User: The target is the biotin carboxyl carrier protein of acetyl-CoA carboxylase from Actinomycetota, possibly just one domain of it.

Target sequence: MGAHEIQAPLPGVFYRRPSPDQDEYVAIGDVVTPDTTIGLVEIMKQYAEIKAGAAGKIISFEVQAEDIIGPGDVIAVLETDS

Starting nanobody, numbered sequentially along the chain: DVQLVESGGGSVQAGGSLRLSCAASGKTSSIFLMGWFRQAPGKEREGVAAGLTGDGETYYADSVKGRFTVSLDNAENTVYLQMNSLKPEDTALYYCAAFVRRPSGEPGKIGIIYWGQGTQVTVSS

Predicted complex (target, then binder):
């Protein structure tokens, strides 16, 4: 059992959903794969999806929607089997 | 806890150039990005250009790419915007912004943007 920290790839504003009228990408407790999108970051209308990067279960989000984040900031933590 | 002072605004004919500068003071050690936003009357504030204090990566709005250059002097906590080939649509109040990082490992705190008071840029045809 281990933990995997999901980090921001770009500086900017963090979002938990693709747009205001859509559902959040994931919720705490969801099981994800490495390619699962868990959030979005935007700066100067440049967007990057934040991928889980490992398989596991979402145990926490360390930031809230619309928070200002920078590269390398921990966004969420997964519980992994390894 | 961060103060920003912009300078360099003014009036210029289309095709001209201006250079903005913005000096940060106060608790500047947590700034991870500095840049420029602008707001024309009756419009929403929009991002123009920004640079990371760490690795120097820069980001530009599509409307200014190739004409504007953002640069940082980390030793002086100062960000610059070189604006070339200015157009009337660049007319706006230009705001300096500093993005301050949440301390590592502290949940629940968000990043903060500090703003300057703005410097007017007017481009006449």
């Amino acid at each position: 059992m281990g933990a995997h920290e999901i980090q921001a790839p770009l500086p900017g504003v963090f979002y938990r959903r693709p747009s205001p009228d859509q559902d959040e990408y994931v919720a705490i407790g969801d099981v994800v794969t490495p390619d699962t999108t868990i959030g979005l970051v935007e700066i100067m209308k440049q967007y990057a999806e934040i991928k889980a990067g490992a398989a596991g279960k979402i145990i926490s989000f360390e930031v809230q929607a619309e928070d200002i984040i920078g590269p390398g900031d921990v966004i969420a933590v997964l519980e992994t089997d390894s | 806890d961060v103060q920003l002072v912009e300078s360099g605004g003014g009036s210029v004919q289309a095709g001209g150039s201006l250079r903005l500068s913005c000096a940060a003071s106060g608790k500047t050690s947590s700034i991870f990005l500095m840049g420029w936003f602008r707001q024309a009357p009756g419009k929403e504030r929009e991002g123009v250009a920004a640079g990371l204090t760490g690795d120097g990566e820069t980001y530009y709005a599509d409307s200014v790419k190739g004409r504007f250059t953002v640069s940082l002097d980390n030793a002086e906590n100062t960000v610059y915007l070189q604006m070339n080939s200015l157009k009337p649509e660049d007319t706006a109040l230009y705001y300096c912004a500093a993005f301050v990082r949440r301390p590592s490992g502290e949940p629940g705190k968000i990043g903060i943007i500090y703003w300057g008071q703005g410097t007017q840029v007017t481009v006449s045809s």

Every structure and outcome here is a computational prediction, with no assay behind it.

With the starting nanobody as the template, how does a trial of R102H+G111I fare?

Advisor: It scores below the template. In CDR3, Arg102 skims the target's Glu62, Val63 and Val74, while histidine finds no lasting contact. Ile111 lies against the target's Ile68 and Ile69, where glycine only grazes Ile68. However, the binder's Phe32 leaves those isoleucines for Pro71, and its Leu33 loses Ile43. The new bulk may displace existing contacts.

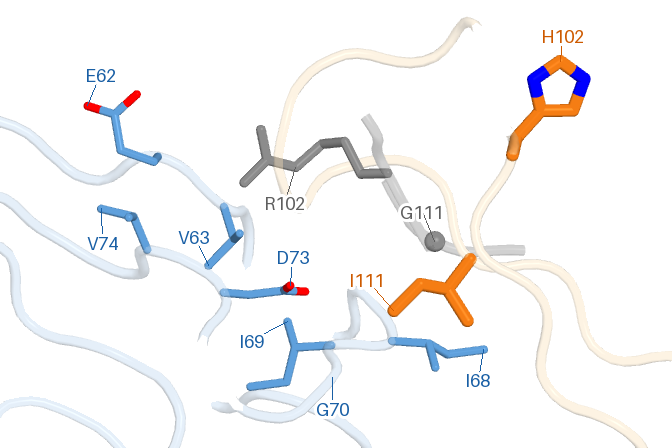
R102H+G111I near the target's Glu62, Val63, Ile68 and Ile69, with old side chains gray, new ones orange and target residues blue. Throughout, dashed lines are the polar contacts of just the one model drawn; some don't hold up in repeat predictions, and the text doesn't count them.

User: What about P107A+I110P?

Advisor: It scores about level with the template, which stays. Both CDR3 positions behave as before: 107 brushes the target's Glu62, and 110 rests against Asp67.

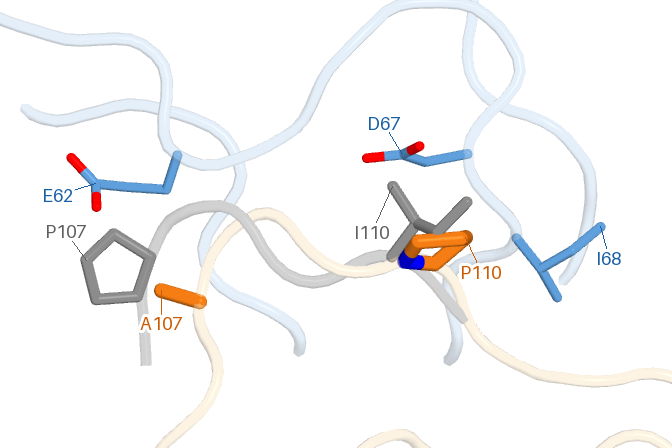
P107A+I110P with the target's Glu62, Asp67 and Ile68.

User: And F99W+G111N?

Advisor: This pair scores above the template and replaces it. In CDR3, Phe99 meets only the target's Ile68, whereas tryptophan's larger ring also covers Pro11 and Gly12. Asn111 sits against Ile68 and hydrogen-bonds to its backbone and to the target's Asp73, using an amide that glycine lacks.

The binder's Lys109 also gains a salt bridge to Asp67 and its Ile110 reaches Asp73, though its Phe32 loses Ile68 and its Leu33 loses Ile43. Both swaps plausibly contribute.

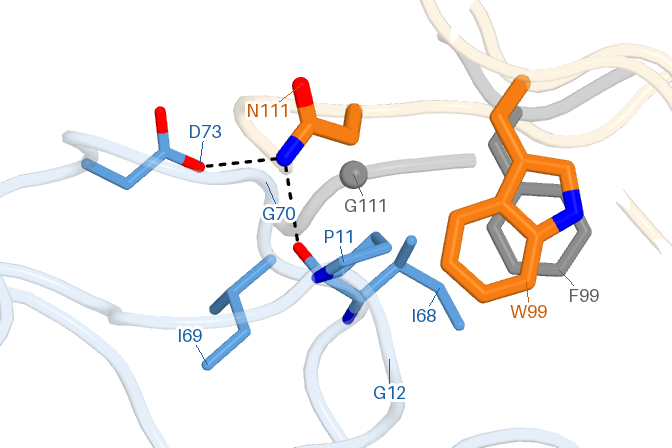
F99W+G111N with the target's Pro11, Gly12, Ile68 and Asp73.

User: What does A50P+I113F do?

Advisor: It scores far below the template, with no reliable placement on the target. Ala50 in CDR2 grazes the target's Met44, and Ile113 in CDR3 leans on Ile68. Proline might distort the backbone, or phenylalanine might crowd the interface, but there are no contacts to tell.

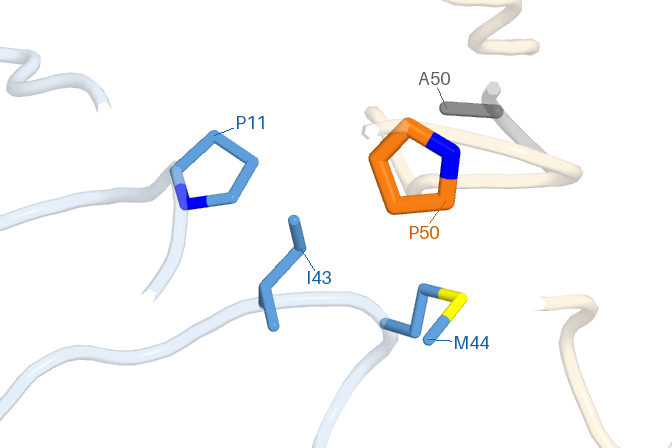
A50P with the target's Pro11, Ile43 and Met44.

User: How does R101K+I113A compare?

Advisor: It scores above the template and is carried forward. Lys101 in CDR3 keeps arginine's salt bridge to the target's Asp73, while Ala113 mostly withdraws from Ile68. The binder's Lys109 now lies against Asp67 as well as pairing with its charge, and Ile110 reaches the target's Val63. Trimmer side chains may let the loop settle, though neither swap is tested alone.

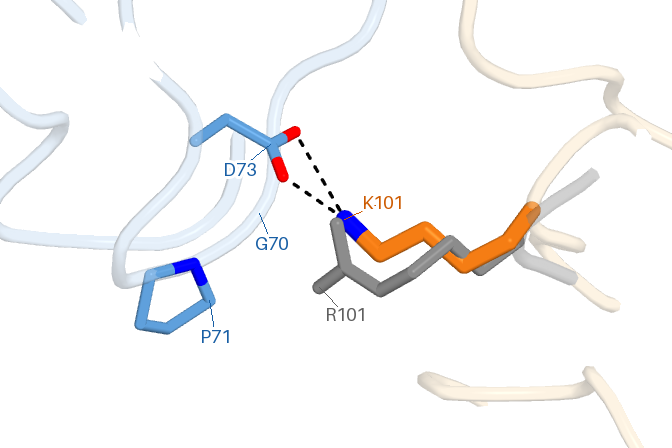
R101K with the target's Gly70, Pro71 and Asp73.

User: What happens with W99T+K109R?

Advisor: The result scores far below the template. Threonine gives up the target's Pro11 and Gly12 and scarcely reaches Ile68. Arg109 abandons Asp67 for a salt bridge to the target's Glu5 and contact with Val74, so keeping the charge does not keep the partner. The binder's Phe32 also loses Ile69, and its Ile110 loses Asp73.

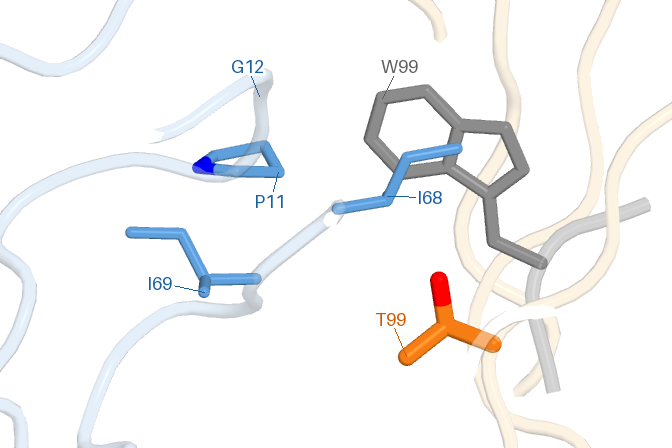
W99T with the target's Pro11, Gly12 and Ile68.

User: And Y59N+W99V?

Advisor: That scores far below the template too. In CDR2, Tyr59 spans the target's Leu10, Pro11 and Ile43, but asparagine keeps only Ile43. Val99 keeps only Ile68. The binder shifts position, and its Phe32 loses Ile69. Removing both rings from Pro11 probably strips away much of the hydrophobic contact.

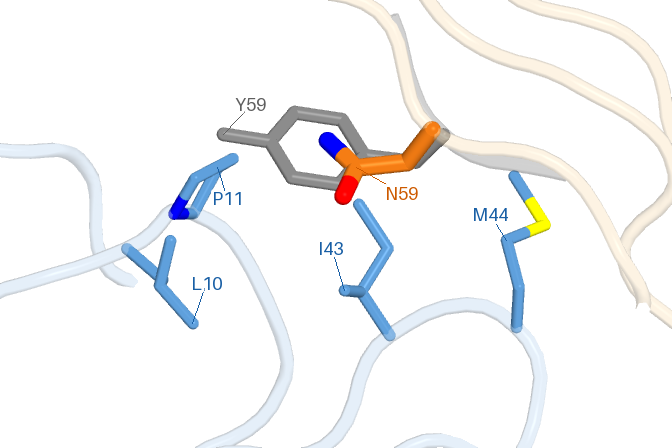
Y59N with the target's Leu10, Pro11 and Ile43.

User: Where does F32Y+A50S land?

Advisor: It scores far below the template, and no dependable complex emerges. Phe32 in CDR1 normally lies over the target's Ile69 and Gly70, with Ala50 near Met44. Each swap adds just a hydroxyl, which could be costly in snug, nonpolar surroundings, but that is only an inference.

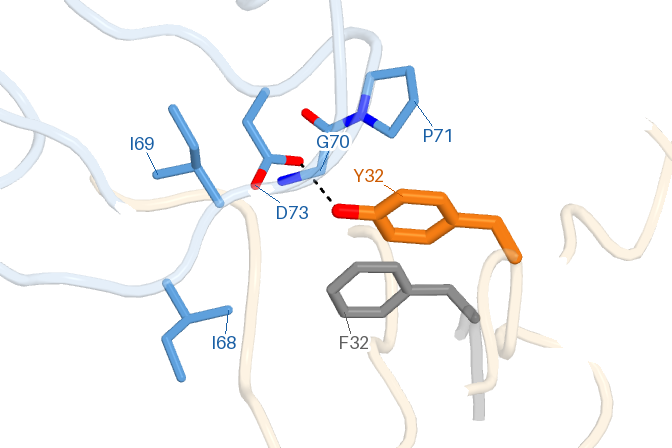
F32Y with the target's Ile69, Gly70 and Pro71.

User: How about W99L+N111Y?

Advisor: Again it scores far below the template, with the binding position unresolved. Leucine lacks the broad face that tryptophan lays over the target's Pro11, Gly12 and Ile68. Tyrosine seems unlikely to reproduce asparagine's short-range hydrogen bonds to Ile68 and Asp73.

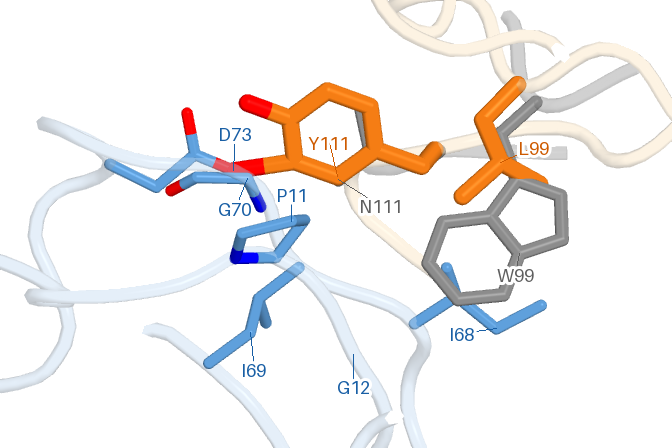
W99L+N111Y with the target's Pro11, Gly12, Ile68 and Asp73.

User: What comes of K101R+N111G?

Advisor: Restoring these starting residues scores far below the template. Arg101 still pairs with the target's Asp73. Gly111 makes a backbone-to-backbone hydrogen bond with Ile68 but loses asparagine's nonpolar contact there and its bond to Asp73. The binder's Lys109 also loses its salt bridge to Asp67. Trp99 is still present, so it is not enough by itself, and Asn111 may help organize the loop.

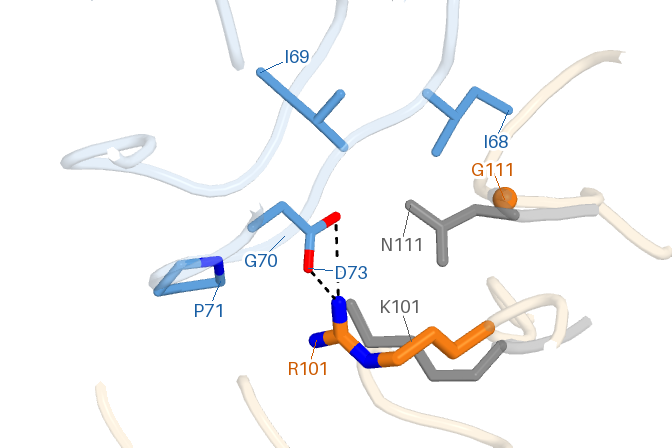
K101R+N111G with the target's Ile68 and Asp73.

User: And L33V+L52Y?

Advisor: This trial scores far below the template and yields no trustworthy arrangement. Leu33 in CDR1 and Leu52 in CDR2 both touch the target's Pro11, with Leu52 also meeting Pro71. Valine may be too short, or tyrosine the wrong shape for these prolines.

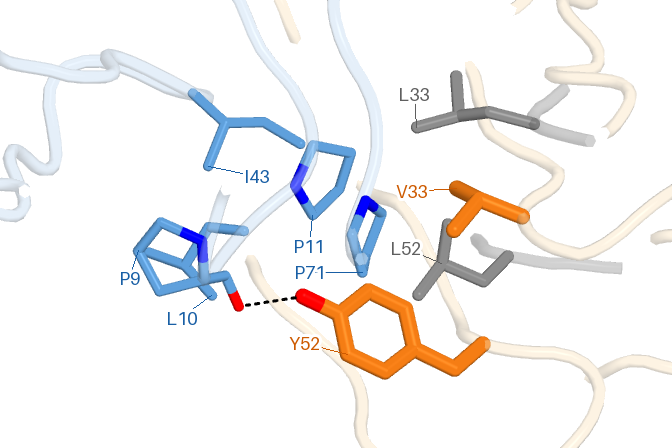
L33V+L52Y with the target's Pro11 and Pro71.

User: What does A50R+A113G give?

Advisor: A design that scores far below the template and cannot be placed with confidence. The alanines only brush the target, at Met44 and Ile68 respectively, so lost contacts explain little. Arginine may not fit at 50, or glycine may loosen CDR3.

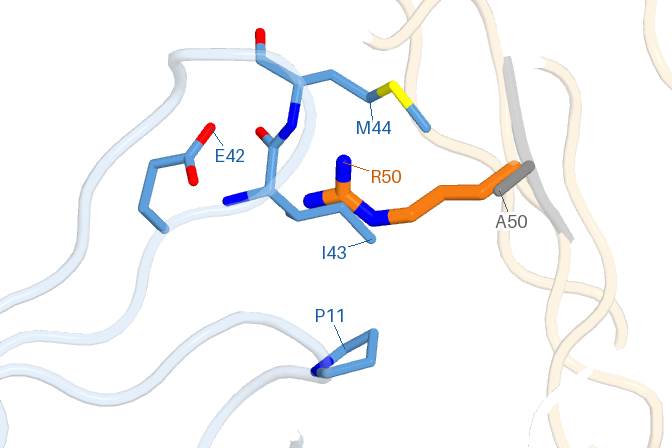
A50R, overlaid on the template's pose, with the target's Glu42, Ile43 and Met44.

User: How does Y59L+A113V do?

Advisor: It scores far below the template. Leu59 retains the target's Ile43 but misses Leu10 and Pro11, just as asparagine does, suggesting that the ring's reach matters beyond hydrophobicity. Val113, like alanine, only skims Ile68. The binder's Phe32 gains Pro71, but its Trp99 loses Pro11 and its Lys109 lets go of Asp67.

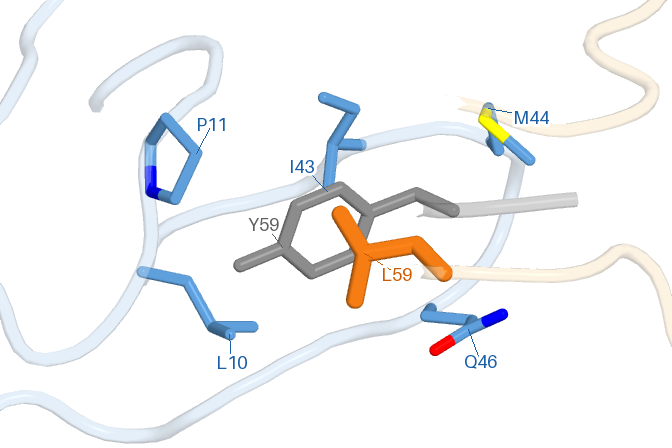
Y59L with the target's Leu10, Pro11 and Ile43.

User: What about L52W+W99M?

Advisor: The pair scores far below the template. Trp52 keeps the target's Pro11 and Pro71 and adds Leu10, while Met99 holds only Ile68. The binder's Phe32 gains both prolines and its Leu33 regains Ile43, but its Lys109 sits less snugly on Asp67 and its Ile110 loses Val63. The gains in CDR1 and CDR2 apparently cannot offset the losses in CDR3.

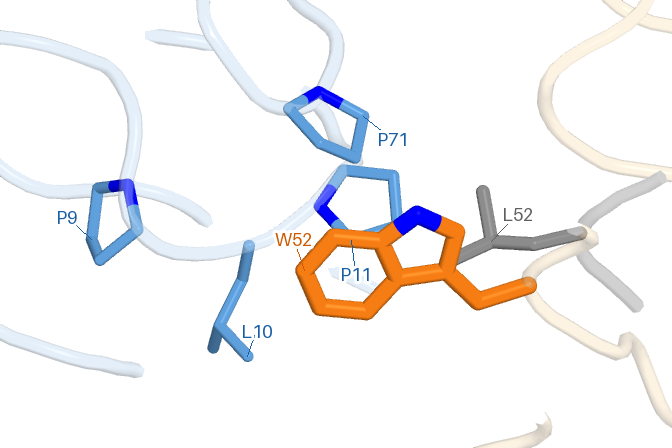
L52W with the target's Leu10, Pro11 and Pro71.

User: And L52I+W99F?

Advisor: It also scores far below the template. Ile52 keeps the target's Pro11 but loses Pro71, which the binder's Phe32 picks up. Phe99 meets only Ile68, so even another aromatic ring misses Pro11 and Gly12. The binder's Lys109 parts from Asp67, and its Ile110 from Asp73.

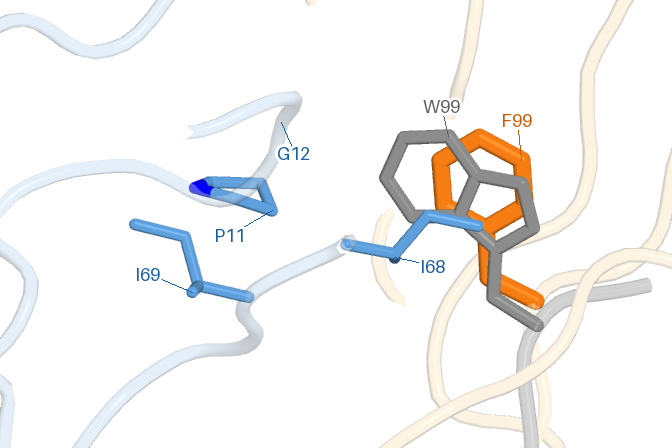
W99F with the target's Pro11, Gly12 and Ile68.

User: What is the outcome for F32S+I110R?

Advisor: It scores far below the template, without a credible docked structure. Serine removes the ring covering the target's Ile69 and Gly70. Arginine puts a long, charged chain where Ile110 meets Val63 and Asp73. Either could be responsible, despite the acidic residues nearby.

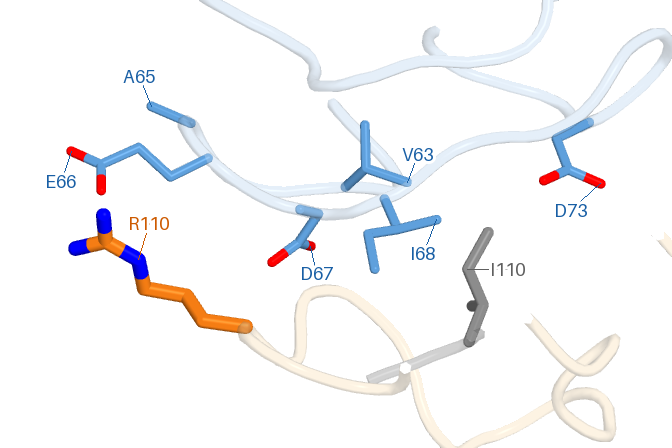
I110R, overlaid on the template's pose, with the target's Val63, Asp67 and Asp73.

User: How does F32V+K101R turn out?

Advisor: It scores far below the template, and its position on the target is uncertain. Arg101 pairs with the target's Asp73 in other designs, so suspicion leans toward valine, which may be too small to cover Ile69 and Gly70. Arginine could still contribute.

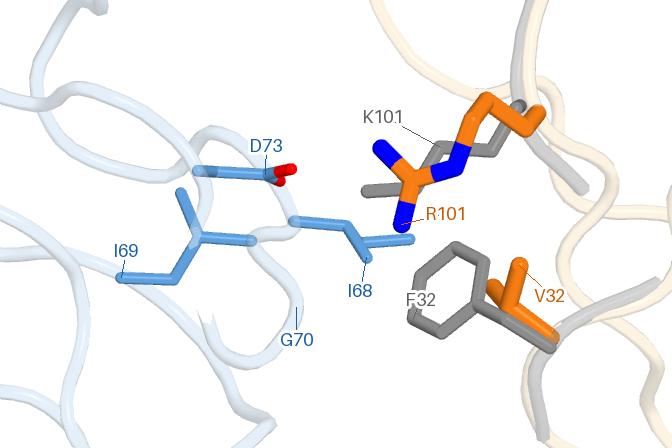
F32V+K101R, overlaid on the template's pose, with the target's Ile69, Gly70 and Asp73.

User: Which design is best overall, and what does this target want from a binder?

Advisor: The best carries F99W+R101K+G111N+I113A, all in CDR3. It scores far above the start, with a confidently predicted interface.

Final sequence: DVQLVESGGGSVQAGGSLRLSCAASGKTSSIFLMGWFRQAPGKEREGVAAGLTGDGETYYADSVKGRFTVSLDNAENTVYLQMNSLKPEDTALYYCAAWVKRPSGEPGKINIAYWGQGTQVTVSS

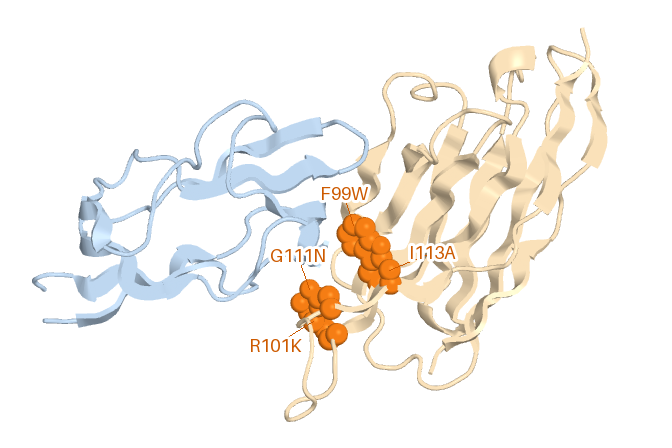
The final complex, with the target pale blue, the binder pale orange and side chains that differ from the start as orange spheres.

The predictions favor broad nonpolar coverage around the target's Pro11. The binder's Trp99 links Pro11 and Gly12 to Ile68, Tyr59 spans Leu10 through Pro11 to Ile43, and Leu33 and Leu52 close in on the same proline. Phe32 covers the target's Ile69 and Gly70, while framework Tyr60 hydrogen-bonds through its backbone to Gln46.

Along the target's acidic edge, they favor well-placed polar groups: Lys101 for Asp73, Lys109 for Asp67, and Asn111 linking Asp73 to the Ile68 backbone. Ile110 adds contact with Val63, and alanine suits 50 and 113 despite hardly touching the target.

Since every swap comes paired, individual blame remains uncertain. The pattern nevertheless argues against smaller side chains at 59 or 99, replacing Phe32, Ala50 or Leu52, putting bulky hydrophobic groups at 111, and assuming that arginine can stand in for lysine.